# Refining a nanobody against a PadR family regulator

The target is a PadR family transcriptional regulator from Armatimonadota, or possibly one domain of it.

Target sequence: MARELPRNDIPVFVLAVLESGPAHGYAIAREIDRRCDGGLVLRDGALYPALRALEDDGLIVGEWQPSTESGGPPRKTYRLTDEGKLEATRRATLWRSYAKNVERILGTLGGQDAEPAI

Starting nanobody (VHH) sequence: EVQLVESGGGVVQPGRSLRLSCAASGFTISSAFMHWVRQAPGKGLEWIGYINPDGNIFYNPSLKSLVTISRDDSTNTLYLQMNSLRAEDTAIYYCAKAIYQDAPSIKDLSGYYWGKGTLVTVSS

In the starting model, the binder's CDR1 and CDR2 loops meet target Tyr48, while CDR3 lies against target Gly25 and Tyr26 in a helix. Binder Trp47 and Tyr50 rest on the target loop carrying Pro73 and Pro74. Numbering is sequential along each chain, without an antibody scheme.

All structures and binding effects here come from computational prediction, not laboratory measurement. Each step makes replacements in the current lead, the best binder so far.

## Step 1: Asp102 to Gly, Asp108 to Lys

Do these CDR3 replacements strengthen binding?

Prediction: No, binding gets much weaker.

Binder Asp102 hydrogen-bonds to target His24 and the Tyr26 backbone, while binder Asp108 only grazes that tyrosine. The variant cannot be placed reliably, so neither replacement can be singled out. The starting design remains the lead.

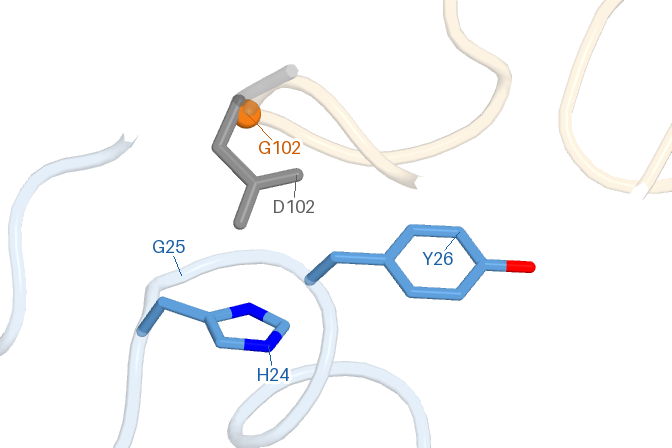
Asp102 to Gly, with the old side chain gray, the new residue orange, and target His24, Gly25 and Tyr26 blue. These views use one predicted model apiece and draw its polar contacts as dashes; the text counts only contacts that most of the models share.

## Step 2: Asp54 to Phe, Gly111 to Met

How does this pair rate for binding?

Prediction: Very harmful, most likely.

Asp54 in CDR2 hydrogen-bonds to target Tyr48, which a phenylalanine side chain cannot do. Methionine adds bulk in CDR3, where Gly111 skims target Tyr26. Either could matter, but no dependable bound structure emerges, and both are dropped.

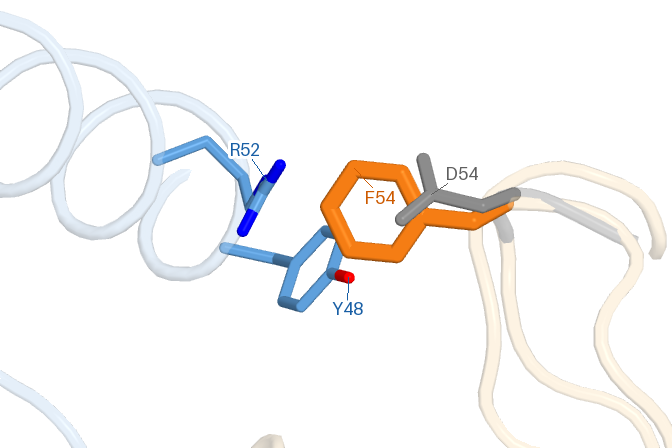
Asp54 to Phe, overlaid on the earlier design's pose, with target Tyr48 and Arg52.

## Step 3: Gln101 to Ser

Is binding up, down or flat after this replacement?

Prediction: Up.

Gln101 in CDR3 lies against target Gly25 and Tyr48. Serine keeps only the Tyr48 contact, and binder Asp108 now settles against target Tyr26. A smaller side chain may let the loop sit more comfortably against these helices. This variant becomes the current lead.

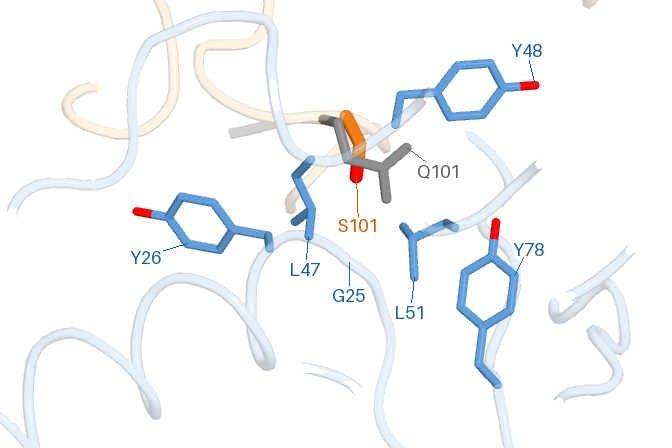
Gln101 to Ser among target Gly25, Tyr26, Leu47 and Tyr48.

## Step 4: Pro53 to Leu

Would ordering this variant give you a better binder?

Prediction: No, a far worse binder.

Pro53 in CDR2 rests on target Tyr48, and with leucine the model finds no convincing arrangement. Proline's compact, rigid ring may shape the loop to fit that tyrosine. The lead keeps it.

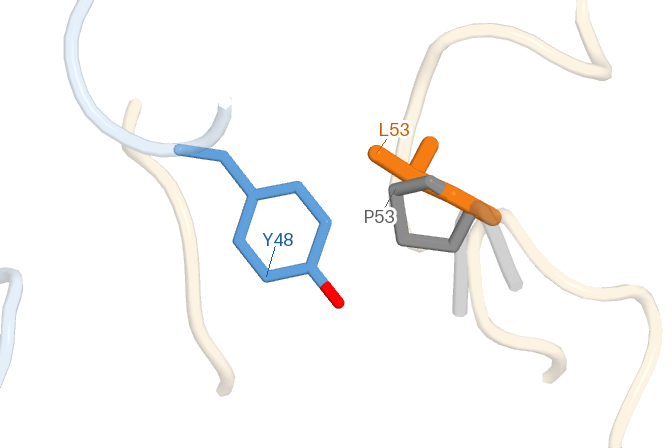
Pro53 to Leu beside target Tyr48.

## Step 5: Asn52 to Phe, Ser101 to Tyr

Do these aromatic replacements tighten binding?

Prediction: No, binding weakens greatly.

Asn52 in CDR2 hardly reaches target Tyr48, whereas phenylalanine meets both it and target Trp64. Binder Tyr101 extends beyond serine's contact to target Gly25, Leu51 and Tyr78, hydrogen-bonding to the last.

Elsewhere, binder Asn60 loses its hydrogen bond to target Gly71, and binder Asp108 leaves target Tyr26. Binder Ala103 trades contact with target Pro73 for a backbone hydrogen bond to target Arg75. The rings may gain their contacts by displacing the rest of the interface. Neither is kept.

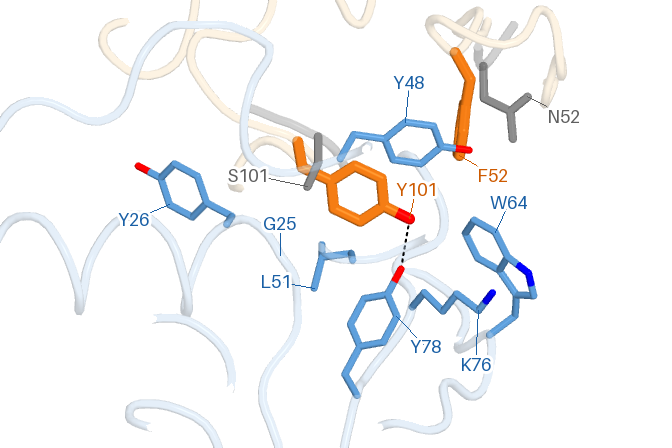
Ser101 to Tyr and Asn52 to Phe, with target Tyr48, Leu51, Trp64 and Tyr78.

## Step 6: Ser101 to Thr, Lys107 to Arg

How would you rate these CDR3 replacements?

Prediction: Neutral, most likely.

Threonine still touches target Tyr48, adding contact with target Leu47 and a hydrogen bond to the target Tyr26 backbone. Arginine preserves lysine's salt bridge to target Glu69. Binder Asp108 loses its contact with target Tyr26, perhaps offsetting the gains of these conservative changes. The lead is unchanged.

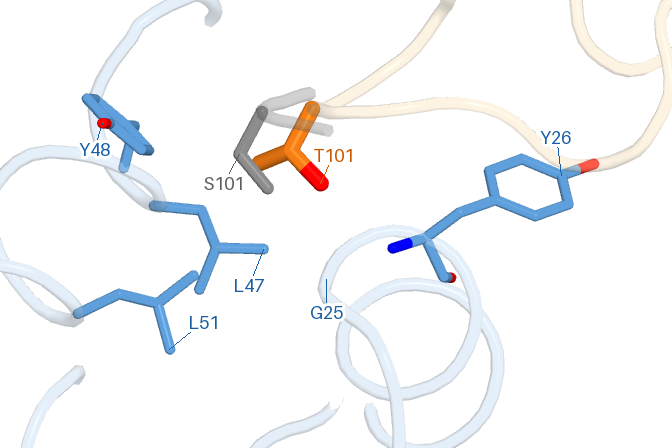
Ser101 to Thr near target Tyr26, Leu47 and Tyr48.

## Step 7: Phe33 to Glu, Phe58 to Tyr

Up, down or flat: where does binding go?

Prediction: Sharply down.

Phe33 in CDR1 contacts target Tyr48, and Phe58 in CDR2 lies against target Trp64 and Pro74. Swapping a ring for a charge is more drastic than adding a hydroxyl, but the variant has no trustworthy placement and the two effects cannot be separated. Both phenylalanines stay.

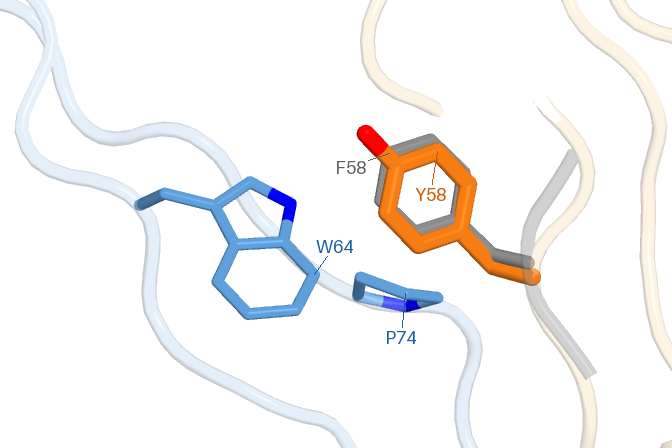
Phe58 to Tyr beside target Trp64 and Pro74.

## Step 8: Ser101 to Gln, Ser110 to Gly

Would this pair make a better binder than the current lead?

Prediction: No, a worse one.

Glutamine reaches target Gly45 and Leu47 as well as Tyr48, while binder Tyr100 loses target Leu42. Glycine gives up Ser110's faint contact with target Tyr26 and may loosen CDR3. The result fits a preference for a small residue at binder position 101, without isolating it. The pair is set aside.

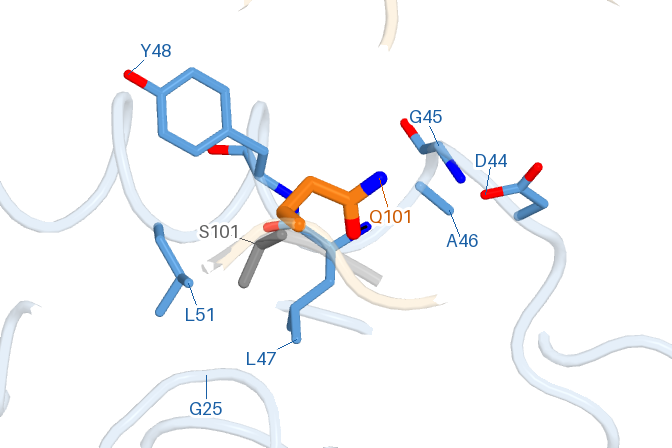
Ser101 to Gln near target Gly45, Leu47 and Tyr48.

## Step 9: Asp102 to Gly, Gly111 to Asn

Does this combination strengthen binding?

Prediction: No, binding gets weaker.

Glycine loses Asp102's hydrogen bonds to target His24 and the backbone of Gly25 and Tyr26. Binder Asn111 gains a hydrogen bond to target Tyr26, but binder Trp47, Tyr50 and Ser101 lose packing against target Gly71, Pro74 and Tyr48, respectively. These scattered losses suggest a shifted fit. The lead stands.

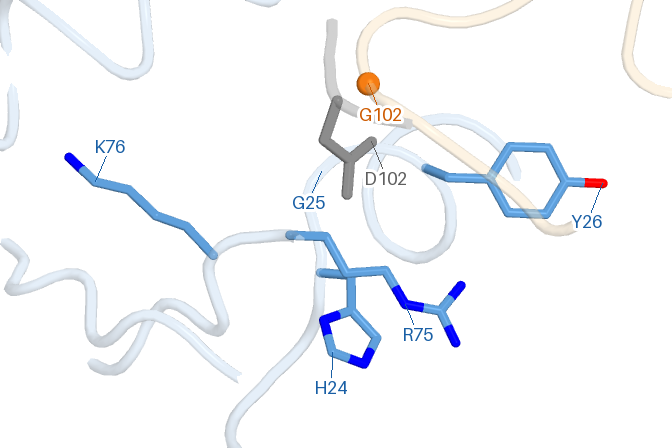
Asp102 to Gly with target His24, Gly25, Tyr26 and Arg75.

## Step 10: Asp102 to Gly

How does this replacement rate on its own?

Prediction: Neutral, most likely.

The same hydrogen bonds vanish, along with packing by binder Trp47 on target Gly71 and binder Ser101 on target Tyr48. The contacts do not explain why this costs so little. The result suggests that the setbacks in steps 1 and 9 involve binder Lys108 and Asn111, respectively, alone or together with the glycine. The lead retains Asp102.

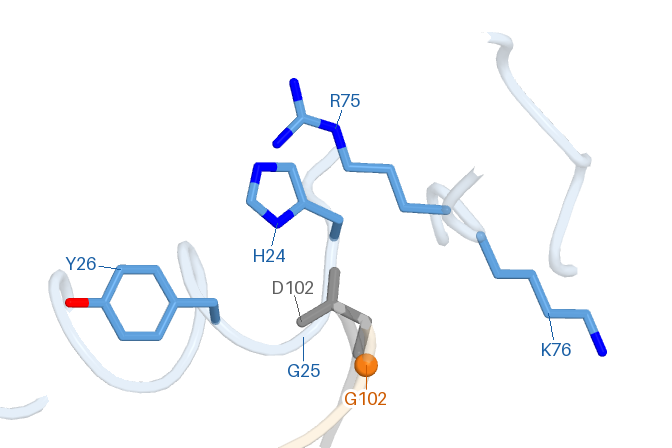
Asp102 to Gly beside target His24, Gly25, Tyr26 and Arg75.

## Step 11: Asp54 to Trp, Gly111 to Ile

Does binding rise, fall or stay flat?

Prediction: It falls steeply.

In the current lead, Asp54 forms a salt bridge with target Arg52 besides its hydrogen bond to target Tyr48. Tryptophan removes the charge, and isoleucine adds bulk near target Tyr26. As in step 2, both positions change together and no reliable complex results, so the cause is unresolved. Neither is adopted.

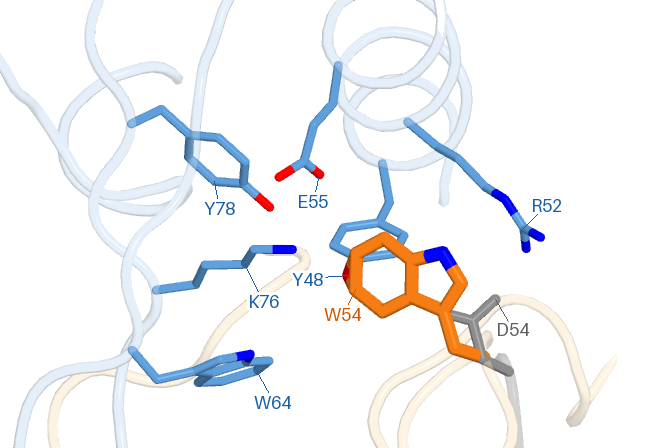
Asp54 to Trp with target Tyr48, Arg52 and Trp64.

## Step 12: Ser101 to Phe

Would ordering this variant improve on the current lead?

Prediction: No, it is a worse binder.

Phenylalanine keeps target Tyr48 and adds target Gly25, Leu47 and Leu51, yet binder Asp108 loses target Tyr26. This single replacement supports the inference that bulk here disturbs the seating of CDR3, even when it finds hydrophobic partners. Serine stays.

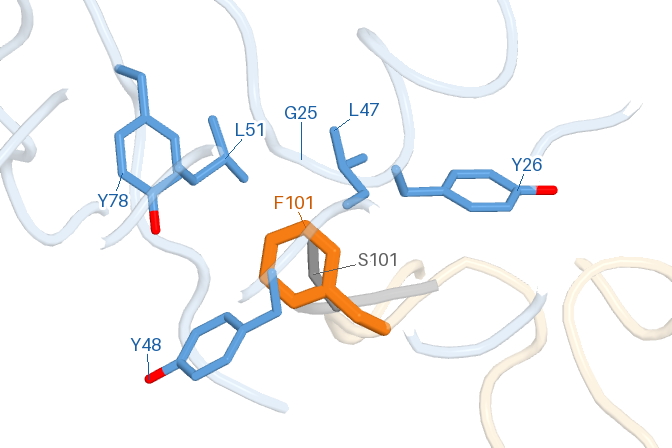
Ser101 to Phe among target Gly25, Leu47, Tyr48 and Leu51.

## Step 13: Asp54 to Tyr, Ser105 to Lys

Do these replacements make binding stronger?

Prediction: No, much weaker.

Tyrosine touches target Tyr48 and Arg52 but lacks aspartate's hydrogen bond and salt bridge. In CDR3, Ser105 only brushes target Glu69 and Arg75, and lysine brings a positive charge close to that arginine. Lost attraction and added repulsion may both contribute. The pair is discarded.

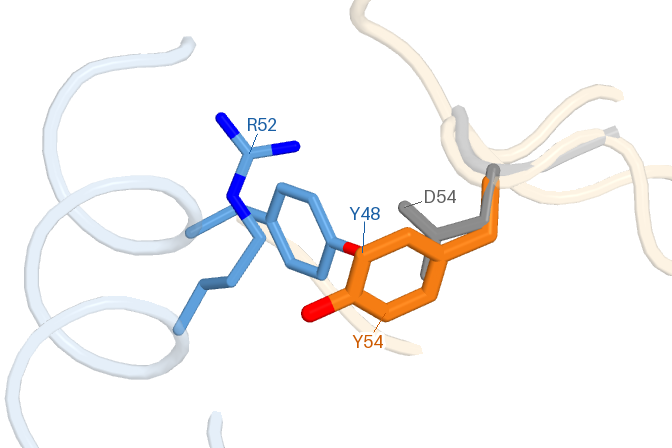
Asp54 to Tyr beside target Tyr48 and Arg52.

## Step 14: Tyr100 to Thr, Asp108 to Thr

How do these CDR3 threonines rate for binding?

Prediction: Harmful, most likely.

Binder Tyr100 spans target Tyr26, Ala29 and Leu42, whereas threonine reaches only Ala29. Binder Thr108 loses aspartate's hydrogen bond to target Tyr26 and scarcely touches it. Binder Asp102 and Ala103 also lose packing against target Gly25 and Pro73, respectively. Thinner coverage of this patch plausibly explains the decline, and the lead stays as it is.

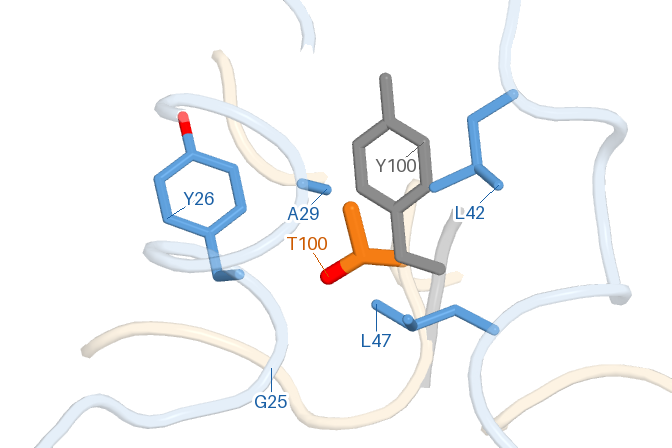
Tyr100 to Thr with target Tyr26, Ala29 and Leu42.

## Step 15: Ser31 to Thr, Ile99 to His

Is binding up, down or flat with this pair?

Prediction: Up.

Ile99 in CDR3 only skirts target Asp44 and Gly45. Histidine instead lies against target Tyr26, while binder Asp108 gives up its contacts there. In CDR1, Thr31 lightly touches target Gly45, where serine has no lasting contact. Ring-to-ring packing by histidine is a plausible cause, but neither replacement is tested alone. Both enter the current lead.

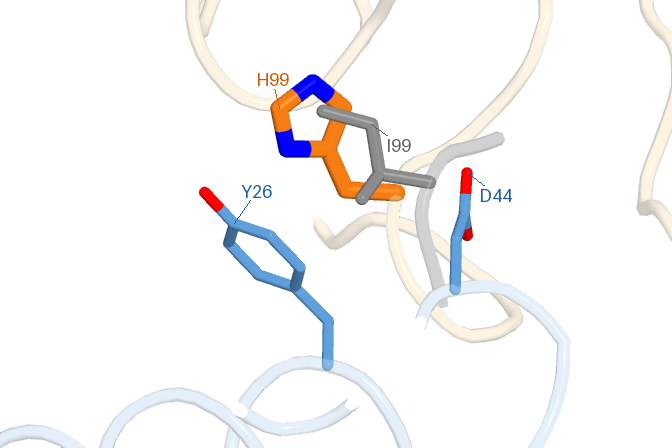
Ile99 to His near target Tyr26 and Asp44.

## Step 16: Asp102 to Gly, Ala103 to Ser

Would ordering this pair give you a better binder?

Prediction: No, a worse binder.

Glycine loses Asp102's hydrogen bonds to the target backbone at Gly25 and Tyr26. Binder Ser103 turns alanine's marginal contact with target Pro73 into packing and hydrogen-bonds to the target Pro74 backbone. Since glycine alone is neutral in the earlier lead, the cost may come from serine, the combination or the changed lead; the contacts do not settle it. Neither is kept.

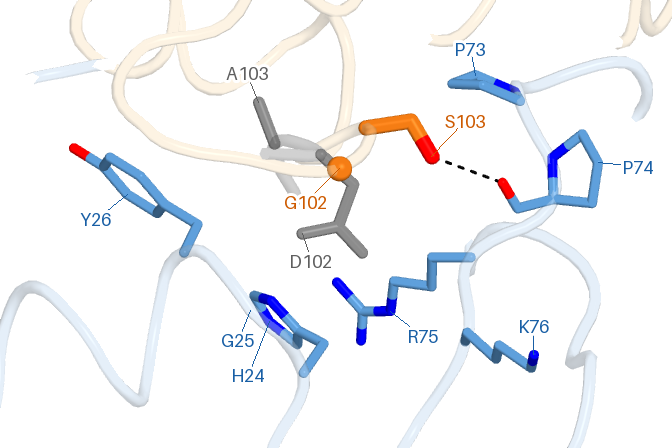
Asp102 to Gly and Ala103 to Ser, with target Gly25, Tyr26, Pro73 and Pro74.

## The resulting design: Ser31 to Thr, Ile99 to His, Gln101 to Ser

The best design is the lead from step 15. It is predicted to bind far better than the start, with moderate confidence in its modelled interface.

Final sequence: EVQLVESGGGVVQPGRSLRLSCAASGFTISTAFMHWVRQAPGKGLEWIGYINPDGNIFYNPSLKSLVTISRDDSTNTLYLQMNSLRAEDTAIYYCAKAHYSDAPSIKDLSGYYWGKGTLVTVSS

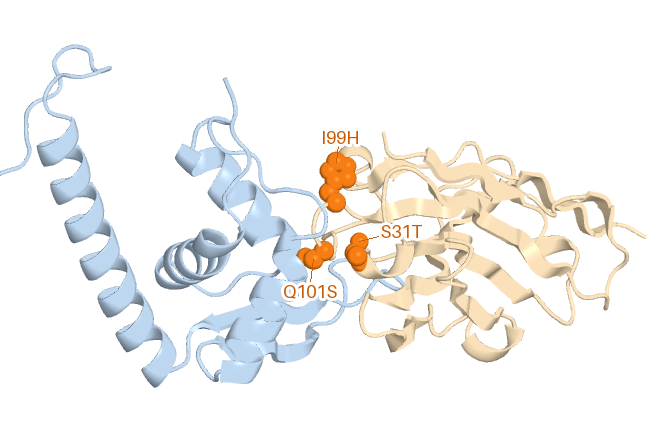
The whole final complex, with the target pale blue, the binder pale orange and side chains that differ from the start as orange spheres.

## What this target wants from a binder

Around target Tyr48, the predictions favor a compact proline at binder position 53 and a small polar residue at 101, the preferences backed by single replacements. Paired replacements also suggest keeping aromatic Phe33 and acidic Asp54, which pairs with target Arg52.

Around target Tyr26, they favor rings at binder positions 99 and 100, with His99 tested only alongside Thr31. Binder Asp102 hydrogen-bonds here, but appears dispensable when replaced alone.

The target's Gly71 to Pro74 loop is held by binder His35, Trp47, Tyr50, Phe58, Asn60 and Ile106, a largely aromatic surface that these steps mostly leave untested. Binder Lys97, also untested, pairs with target Asp44.

The predictions disfavor bulk at binder position 101 and leucine at 53. Less certainly, they disfavor aromatics at 54, larger residues at 111, and lysine at 105 or 108. Across these models, a side chain that preserves the surrounding fit tends to fare better than one that simply touches more of the target.